A minibinder against a putative phage-type endonuclease from Nocardia

Target sequence: MKRPPAARRTMDAIRAATPPNQSTKDPVTSHTSQPINGCAVPLGRFRAGSPEWHTARTTGLGGSEIAAVLGLSPWESYWSLWHRKQNLLPPVRENLYMRMGSLFEPVIYDHYERELLPPDHTMTTGWTYRHIDRPWMIANPDGLIWNPDGDLVDGIEIKCAARDHQWGPEGTDAIPIYYKTQICWYCIVLGLDGMNLRVVFGVGDWRTYRYEPTAEDIDTLITAGADFMAALAARQPPNLDSHLMTYEAVRTLHPEIDGSTIQISADLADRWWTAQAEFATAERQLQHVRNELADTMGDAWRAQCGDQTLAWRQRPRGNGVPFLKSAPNPHHGSITEALPKG

Starting binder sequence: MDDDNAVPALFDNGSILIVDPEEPEATTEVNGKTLKLELNDDDDDDDYDSFSILDENDEELITIDIEDVELDVVHEVEVEADGESITAYVAVI

The two are predicted to dock like this:
């Protein structure tokens, strides 16, 4: 296709950015036989998505996966992860948002290194680590921070997010629970007391959060991870669960319609109709409460109960009548408290 | 379907925009100035050939042909709005 009618303005304004992470030197450690912080064994520098990177991860469990094991991931269930690890599901497809995050991670890393890192410290990136005693625990931290003596003392994880609905005040650990699990996992592998999370929200909002895992959360992750690895090794399929991503995974396995009719047990059919009726009742009850809240608020902007905001009234584009927007109520407590009961 | 080009941009104030054929323009504020990222279809055939950063008056600050940039590479660009230099990091994916 032809260029747009507007004339080109300047080629001098284009230059390839120097990739900040590709210019990072190897870790300052000497690669002795000693594990880093008594815990971490470096496996190598693997490009994300490369065959070596995939091989290192197929023998273990990564920090981005432990949330699924715990039932805390919105993107993967225990069931779907188990089947994916058995090569029974296709790999996760990268969406546009994930590609954007991968592209801008080096820019955010370089900014942190230049502007936020203490001048006597250094940062490194690009390494894969495993835990020395639990070699199935794999970590791919976005950045590690070394003091002047060459000790690993801190790290960062980098995120891009569109909205801050799941996030509390900057500098706290009020972050999405699935990112707490990732950071907790990295702290275990790397022998760190905590890590920072650097997040860029749209509209120019850069924040840093800090999470320091408790002993209870650490034990929860180790136990859950070990149980999952044992279930993988035993080739013991998990029971179906209530997770949406389990349904999506099952759908992926059955792309065809063969025209047959199957008989369903009376028990499953009854549970199907009962569950639908209960959902319809709950939906009507929610709408009744929503109507009552809206009427009670009248022209008010916000509704609160004690310190909790329940909802606010928001004007739509085009100056329509205001509508009720539910306030988010994310869980920012411990990982252990967030676990699904059952 | 994933062969349609998308253009993400990160401005040095931390604003992130992304445009693609389904949403070919987006705006943000940088240092109090409104900037627009726009994916251009200059012959109305839904085949987008370039992208632009524009000011609040829809004046082009820079226009870049997609064929002139390497795919999946971040490029640093600098634009001037009202005498102020603004840096953006752009890519075509």
């Amino acid at each position: 296709m032809k260029r747009p009618p507007a004339a080109r303005r300047t080629m001098d304004a284009i230059r390839a950015a120097t990739p900040p992470n590709q210019s990072t030197k190897d870790p300052v450690t000497s690669h002795t036989s000693q594990p880093i912080n008594g815990c971490a064994v470096p496996l190598g520098r693997f490009r994300a998505g490369s065959p070596e990177w995939h091989t290192a991860r197929t023998t273990g469990l990564g920090g981005s996966e432990i949330a699924a094991v715990l039932g805390l991931s919105p993107w993967e269930s225990y069931w779907s992860l188990w089947h994916r690890k058995q090569n029974l599901l296709p790999p996760v497809r990268e969406n546009l948002y994930m590609r954007m995050g991968s592209l801008f991670e080096p820019v955010i890393y370089d900014h942190y290194e230049r502007e936020l890192l203490p001048p006597d410290h250094t940062m490194t990136t690009g390494w894969t680590y495993r835990h020395i005693d639990r070699p199935w625990m794999i970590a791919n931290p976005d950045g590690l921070i070394w003091n002047p003596d060459g000790d690993l003392v801190d790290g960062i994880e980098i995120k891009c997010a569109a909205r801050d609905h799941q996030w509390g005040p900057e500098g706290t650990d009020a972050i999405p629970i699935y990112y707490k699990t990732q950071i907790c996992w990295y702290c275990i592998v790397l022998g760190l007391d905590g890590m920072n999370l650097r997040v860029v929200f749209g509209v120019g909002d850069w924040r840093t959060y800090r999470y320091e895992p408790t002993a209870e959360d650490i034990d929860t992750l180790i136990t859950a991870g070990a149980d999952f690895m044992a279930a993988l090794a035993a080739r013991q399929p998990p029971n179906l669960d209530s997770h949406l991503m389990t349904y999506e995974a099952v759908r992926t396995l059955h792309p065809e319609i063969d025209g047959s009719t199957i008989q369903i047990s009376a028990d499953l059919a009854d549970r199907w109709w009962t569950a639908q009726a209960e959902f319809a009742t709950a939906e009507r009850q929610l709408q009744h409460v929503r109507n009552e809240l809206a009427d009670t608020m009248g022209d008010a902007w916000r509704a609160q109960c004690g310190d909790q905001t329940l909802a606010w009234r928001q004007r739509p584009r085009g100056n329509g009548v205001p509508f009720l927007k539910s306030a988010p109520n994310p869980h920012h407590g411990s990982i252990t408290e967030a676990l699904p009961k059952g | 379907m994933d062969d349609d080009n998308a253009v993400p941009a990160l401005f040095d104030n931390g604003s992130i925009l992304i445009v693609d054929p389904e949403e070919p323009e987006a705006t943000t504020e940088v240092n109090g100035k409104t900037l627009k990222l726009e994916l251009n279809d200059d012959d109305d055939d839904d085949d987008y050939d370039s992208f632009s950063i524009l000011d609040e008056n829809d004046e082009e600050l820079i226009t870049i042909d997609i064929e002139d940039v390497e795919l999946d590479v971040v490029h640093e660009v600098e634009v001037e709005a009202d005498g102020e230099s603004i840096t953006a990091y752009v890519a075509v994916i």

The site on the endonuclease centres on a hydrophobic helical surface formed by Leu96, Met100, Leu103, Phe104 and Val107, with Val200 on a nearby strand. The 93-residue binder covers it mainly with side chains from its first, second and eighth strands. Its sixth and seventh strands meet the target's N-terminal loop around Ile14 and Arg15.

Every structure and binding effect described here is predicted by computation, not measured. Each variant is made from the template, the best design up to that point, and substitutions always refer to the binder.

1. P8A + S15A + D65S. Binder Pro8 rests on target Met100 and Phe104, Ser15 grazes target Val203 and Gly204, and Asp65 forms a salt bridge with target Arg8. The prediction is a far better binder, which becomes the template. Ala8 keeps the Phe104 contact, Ala15 lies lightly along target residues 201 to 204, and the salt bridge is lost. Backbone hydrogen bonds appear from binder Asp12, Asn13 and Ile16 to target Trp206, Asp205 and Gly202, respectively. Removing proline, which fits poorly in strands, may let the binder's sheet pair with the target, though no substitution is tested alone.

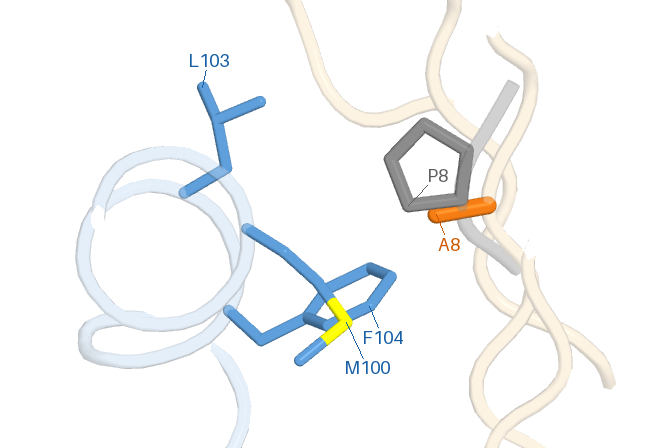
P8A beside target Met100, Leu103 and Phe104, with the old side chain gray, the new one orange and target residues blue. Throughout, dashed lines are the polar contacts of just the one model drawn; a bond that most other predictions lack is treated as absent in the text.

2. V74H + V77D. Binder Val74 sits against target Leu103 and Phe104, and Val77 against target Ile14. The predicted affinity trails the template's by a wide margin. No reliable pose emerges, but the likely cost is placing polar or charged groups against hydrocarbon, where nothing compensates for the water they shed.

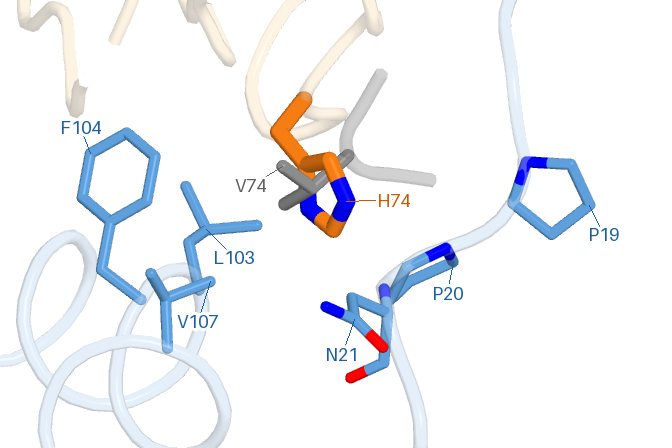
V74H with target Leu103, Phe104, Val107 and the segment from Pro19 to Asn21.

3. P21L + D43E + I62L + H75Y. Binder Pro21 and Asp43 have no lasting target contact, while Ile62 brushes target Arg9 and His75 brushes target Ala17. This variant is expected to bind far more poorly than the template. Leu62 lightly meets target Thr10 and Tyr75 lies against target Ile14, Arg15 and Ala16, but the hydrogen bond from binder Asp12 to target Trp206 disappears. The local contacts do not explain the decline; an indirect effect of loop shape is possible.

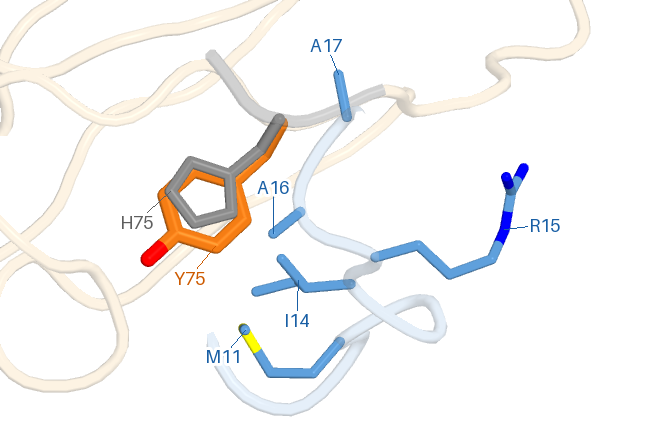
H75Y with target Met11, Ile14, Arg15, Ala16 and Ala17.

4. L10Q + I18K + D46E + I64Y. Binder Leu10 contacts target Phe104 and Val107, Ile18 contacts target Leu96 and Tyr97, and Ile64 contacts target Ile14; Asp46 has no steady partner. Together the substitutions shift predicted binding very unfavorably, and the binder cannot be placed with confidence. An amide and a charged amine are probably poor replacements for the aliphatic groups covering the target helix.

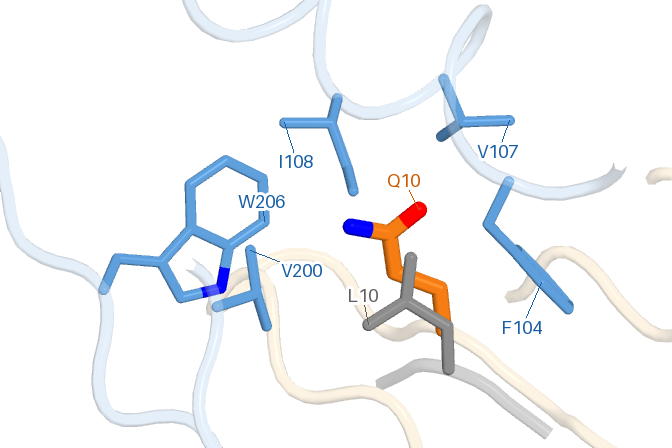
L10Q among target Phe104, Val107, Ile108, Val200 and Trp206.

5. A6L + D12E + E60A + V74L. Binder Ala6 touches target Leu96, and Val74 touches target Leu103 and Phe104. Asp12 makes its backbone hydrogen bond to target Trp206, and Glu60 pairs with target Arg3. The computed result is a far worse binder with an uncertain pose. The larger leucines may crowd the helix, and alanine cannot keep the salt bridge, but these effects are not separated.

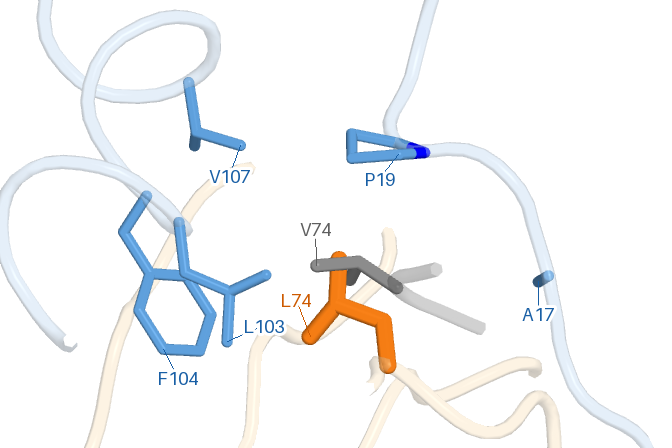
V74L with target Ala17, Pro19, Leu103, Phe104 and Val107.

6. A15V + D20E + D42G + D43A. Binder Ala15 skims target residues 201 to 204 and Asp20 skims target Leu96, while Asp42 and Asp43 make no stable contact. Modelled affinity falls far below the template's, with no dependable complex. A branched valine at position 15 could hold apart the backbones that pair next to it, although the loop substitutions may also contribute.

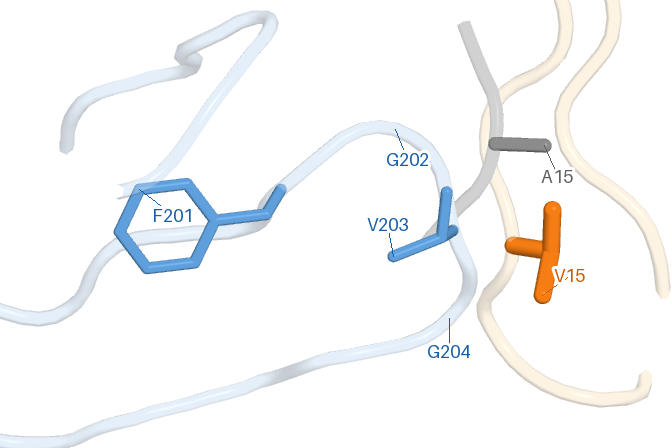
A15V beside target Phe201, Gly202, Val203 and Gly204.

7. F11K + D20K + I62Y + I64V. Binder Phe11, Asp20 and Ile62 make glancing contact with target Trp206, Leu96 and Arg9, respectively, and Ile64 leans on target Ile14. The variant is predicted to be a much poorer binder, and its pose is unresolved. Since most of these contacts are light, the damage may lie partly in the binder's own fold, where lysine replaces an aromatic strand residue.

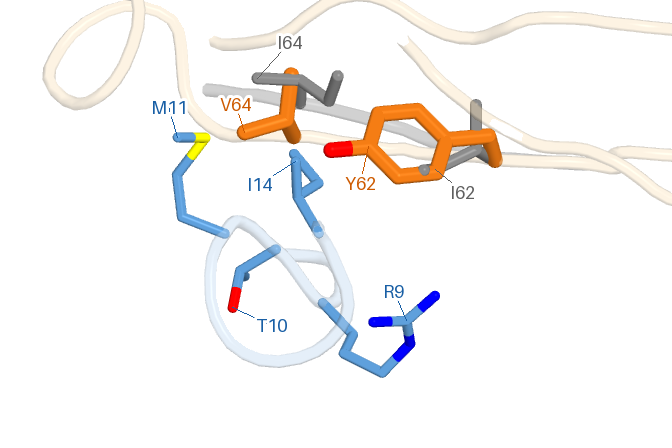
I62Y + I64V, laid onto the template's pose, with target Arg9, Thr10, Met11 and Ile14.

8. D12T + G14N + I18N. Binder Asp12 hydrogen-bonds to target Trp206, Gly14 lies lightly against the target segment from Val200 to Trp206, and Ile18 covers target Leu96 and Tyr97. In the template, these substitutions sharply weaken computed binding and leave no trustworthy pose. There may be no room for a side chain at position 14, and Asn18 would offer the helix less hydrophobic surface.

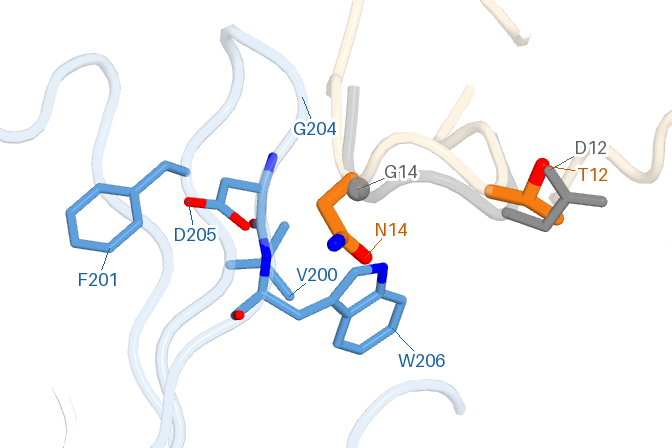
G14N + D12T, laid onto the template's pose, with target Val200, Phe201, Gly204, Asp205 and Trp206.

9. N13Q + E38F + D46S + A91M. Binder Asn13 pairs backbone to backbone with target Asp205, and Ala91 just reaches target Leu103; Glu38 and Asp46 have no regular partners. The prediction is a far worse binder, without a settled pose. Methionine may be too bulky beside the helix, or glutamine may disfavor the loop geometry that asparagine supports.

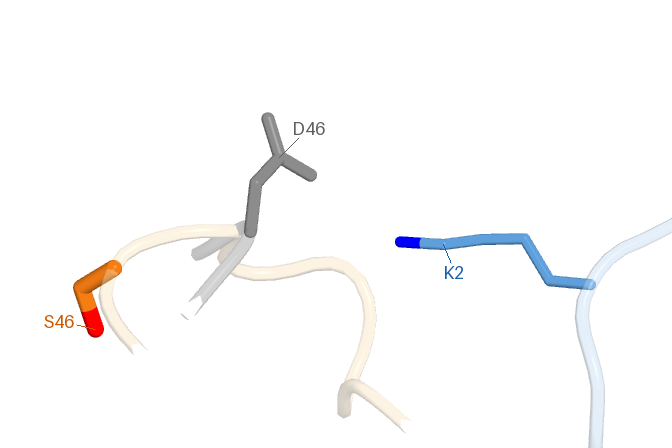
D46S, laid onto the template's pose, with target Lys2.

10. D3E + D12G + D41E + Y89H. Binder Asp3 and Asp41 lack steady contacts, Asp12 bonds to target Trp206, and Tyr89 rests on target Val107. Expected affinity is far lower than the template's, and the binder's placement is uncertain. Glycine may loosen the hydrogen-bonded loop, while histidine offers the valine a smaller, more polar ring.

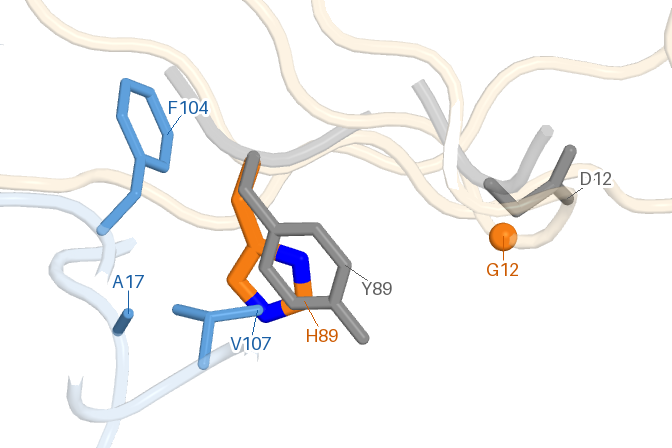
Y89H + D12G with target Ala17, Phe104 and Val107.

11. E38F + V73M + Y89M. Binder Glu38 has no persistent contact, Val73 grazes target Leu103, and Tyr89 meets target Val107. This design is modelled as a much poorer binder, with no reliable pose. A flexible methionine may not replace the flat tyrosine ring, but E38F, shared with variant 9, is also a suspect.

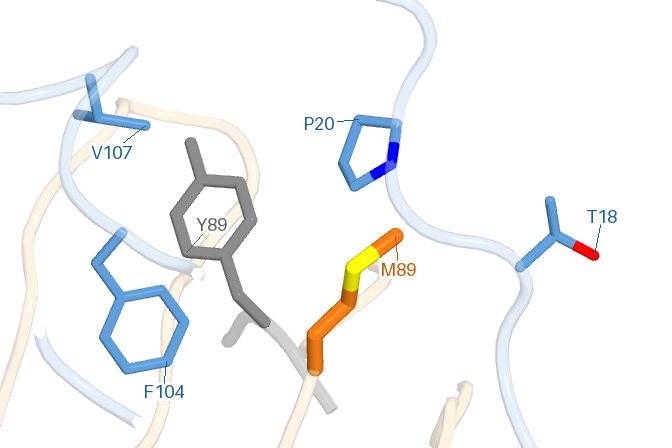
Y89M with target Thr18, Pro20, Phe104 and Val107.

12. A8M + V74L + E76I. Binder Ala8 and Val74 both contact target Phe104, with Val74 also on target Leu103; Glu76 brushes target Ile14, Arg15 and Ala17. The set shifts predicted binding strongly for the worse, and no clear complex forms. Enlarging both side chains around the same phenylalanine plausibly overfills the space.

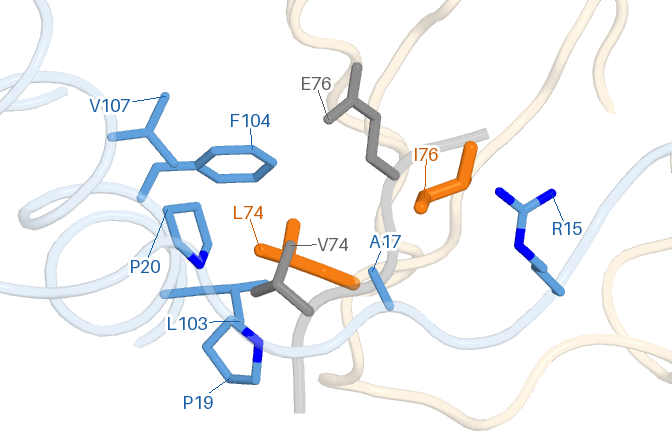
V74L + E76I with target Arg15, Ala17, Leu103, Phe104 and Val107.

13. I64V + E76I + A91M. Binder Ile64 lies on target Ile14, Glu76 skirts the same target loop, and Ala91 lightly touches target Leu103. The computed outcome is a far worse binder of undetermined pose. Each substitution has appeared in another unfavorable combination, so lost packing, lost charge and crowding all remain possible causes.

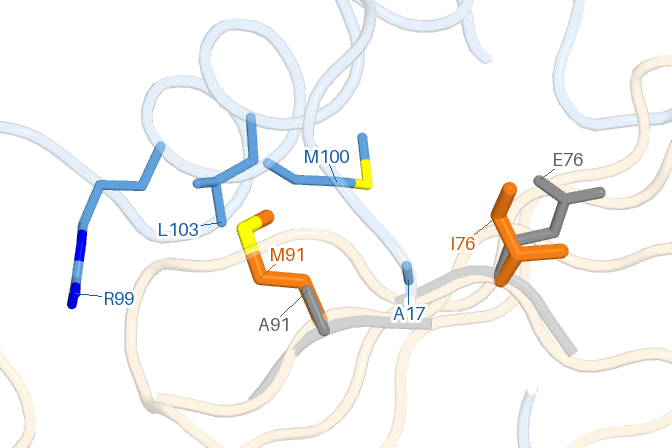
E76I + A91M, laid onto the template's pose, with target Ala17, Arg99, Met100 and Leu103.

14. I62L + H75Y. Binder Ile62 and His75 make only marginal contact with target Arg9 and Ala17, respectively. The predicted affinity exceeds the template's, and this variant becomes the template. Leu62 settles against target Thr10, and Tyr75 spreads over target Ile14, Arg15 and Ala16. Fuller packing along the N-terminal loop probably explains the gain. Because variant 3 also contains this pair, its decline traces to adding P21L, D43E or both.

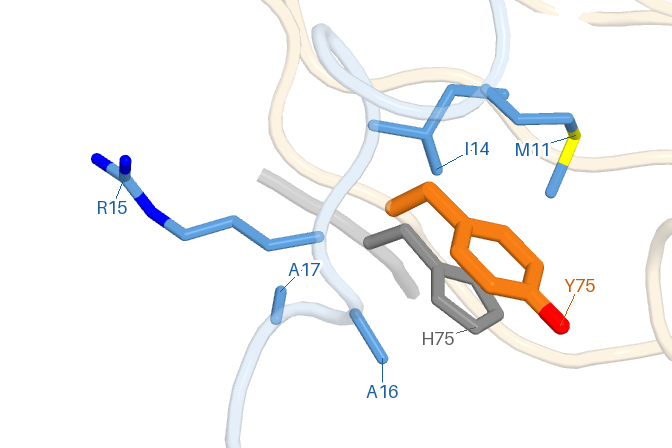
H75Y alongside target Met11 and the stretch from Ile14 to Ala17.

15. A15D + N40D + D42I + E76Q. In the new template, binder Ala15 skims target residues 201 to 204, Asn40 hydrogen-bonds to target Arg3, and Asp42 grazes target Lys2. Glu76 holds target Arg15 through both backbone pairing and a salt bridge. The variant is expected to bind far more poorly, and its pose is unclear. Glutamine gives up the charge that complements the arginine, and Asp15 would probably press a carboxylate against the target backbone.

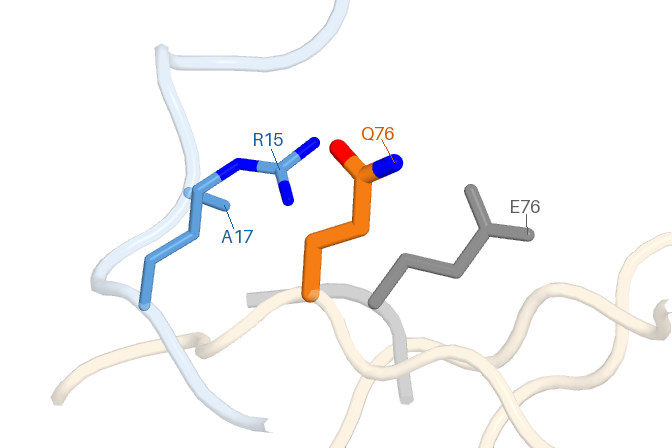
E76Q with target Arg15 and Ala17.

16. D12E + I18M + E38Q + D43E. Binder Asp12 bonds to target Trp206, and Ile18 contacts target Leu96, Tyr97 and Met100. Glu38 forms a salt bridge with target Arg3, and Asp43 brushes target Met1. These substitutions shift modelled binding favorably and are carried into the template. Glu12 keeps the backbone hydrogen bond, Met18 retains target Leu96 and Tyr97, and Gln38 and Glu43 have no steady partners. Binder Ala8 gains target Met100, while Ala6 leaves target Leu96. Flexible methionine may let the sheet settle differently on the helix, but the contacts do not clearly explain the gain. The tolerance of D43E here points toward P21L as the liability in variant 3.

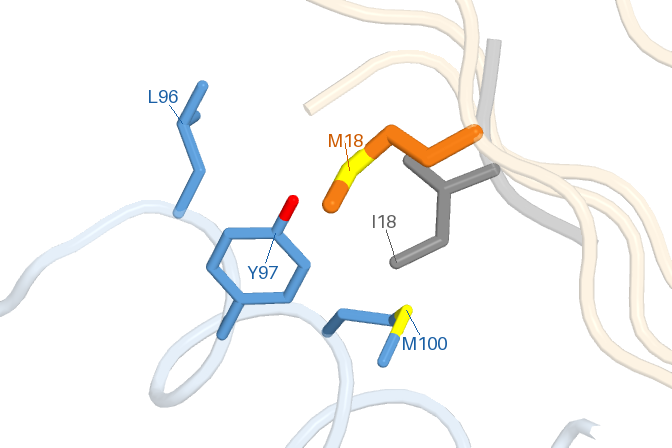
I18M with target Leu96, Tyr97 and Met100.

17. N5Q + I64V + Y89H. Binder Asn5 and Ile64 have no stable target contact in this template, whereas Tyr89 still rests on target Val107. The prediction is a far worse binder with no dependable pose. Every replacement of Tyr89 accompanies a large decline, which suggests that its ring matters, although I64V also appears only in unfavorable variants.

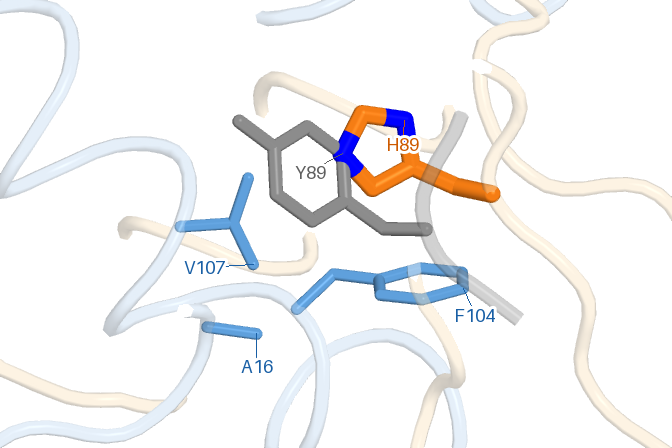
Y89H, laid onto the template's pose, with target Ala16, Phe104 and Val107.

The best design is variant 16, which carries P8A + D12E + S15A + I18M + E38Q + D43E + I62L + D65S + H75Y. It is predicted to bind far better than the starting design, and its interface is modelled with confidence.

Final binder sequence: MDDDNAVAALFENGAILMVDPEEPEATTEVNGKTLKLQLNDDEDDDDYDSFSILDENDEELLTISIEDVELDVVYEVEVEADGESITAYVAVI

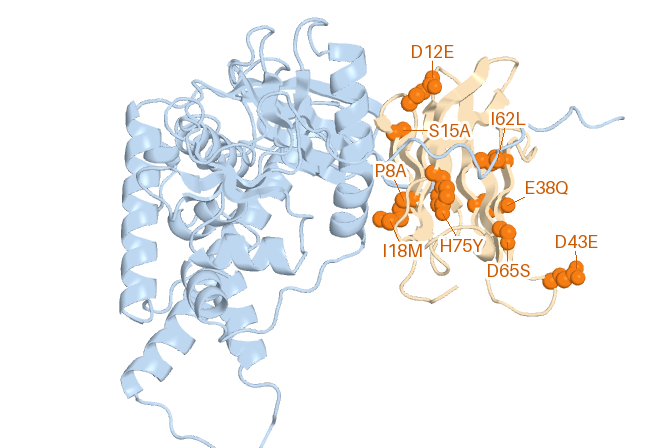
The whole final complex, with the target pale blue, the binder pale orange and side chains that differ from the start as orange spheres.

The predictions favor a binder that covers the target helix with closely fitted, largely nonpolar side chains. Small Ala8 meets target Met100 and Phe104, Leu10 and Val74 also contact that phenylalanine, and Met18 lies on target Leu96 and Tyr97. Aromatic Tyr89 covers target Val107, and Ile93 meets target Arg99, Met100 and Leu103. Beside this patch, binder Glu12, Asn13 and Ile16 make backbone hydrogen bonds to target Trp206, Asp205 and Gly202, with small residues at binder positions 14 and 15 apparently allowing the close approach. Along the target's N-terminal loop, the favored design sets Leu62 against target Arg9, Tyr75 against target Ile14 and acidic Glu59 against target Arg3.

The predictions disfavor combinations that put strongly polar groups at binder positions 10, 18, 74 or 77, add bulk at 8, 14, 15, 74 or 91, or replace Pro21, Ile64, Glu76 or Tyr89. Since no substitution is tested alone, these are tendencies. Both D65S and E38Q give up a salt bridge within a variant that improves, so the predictions appear to favor hydrophobic fit and backbone pairing over keeping every charge pair.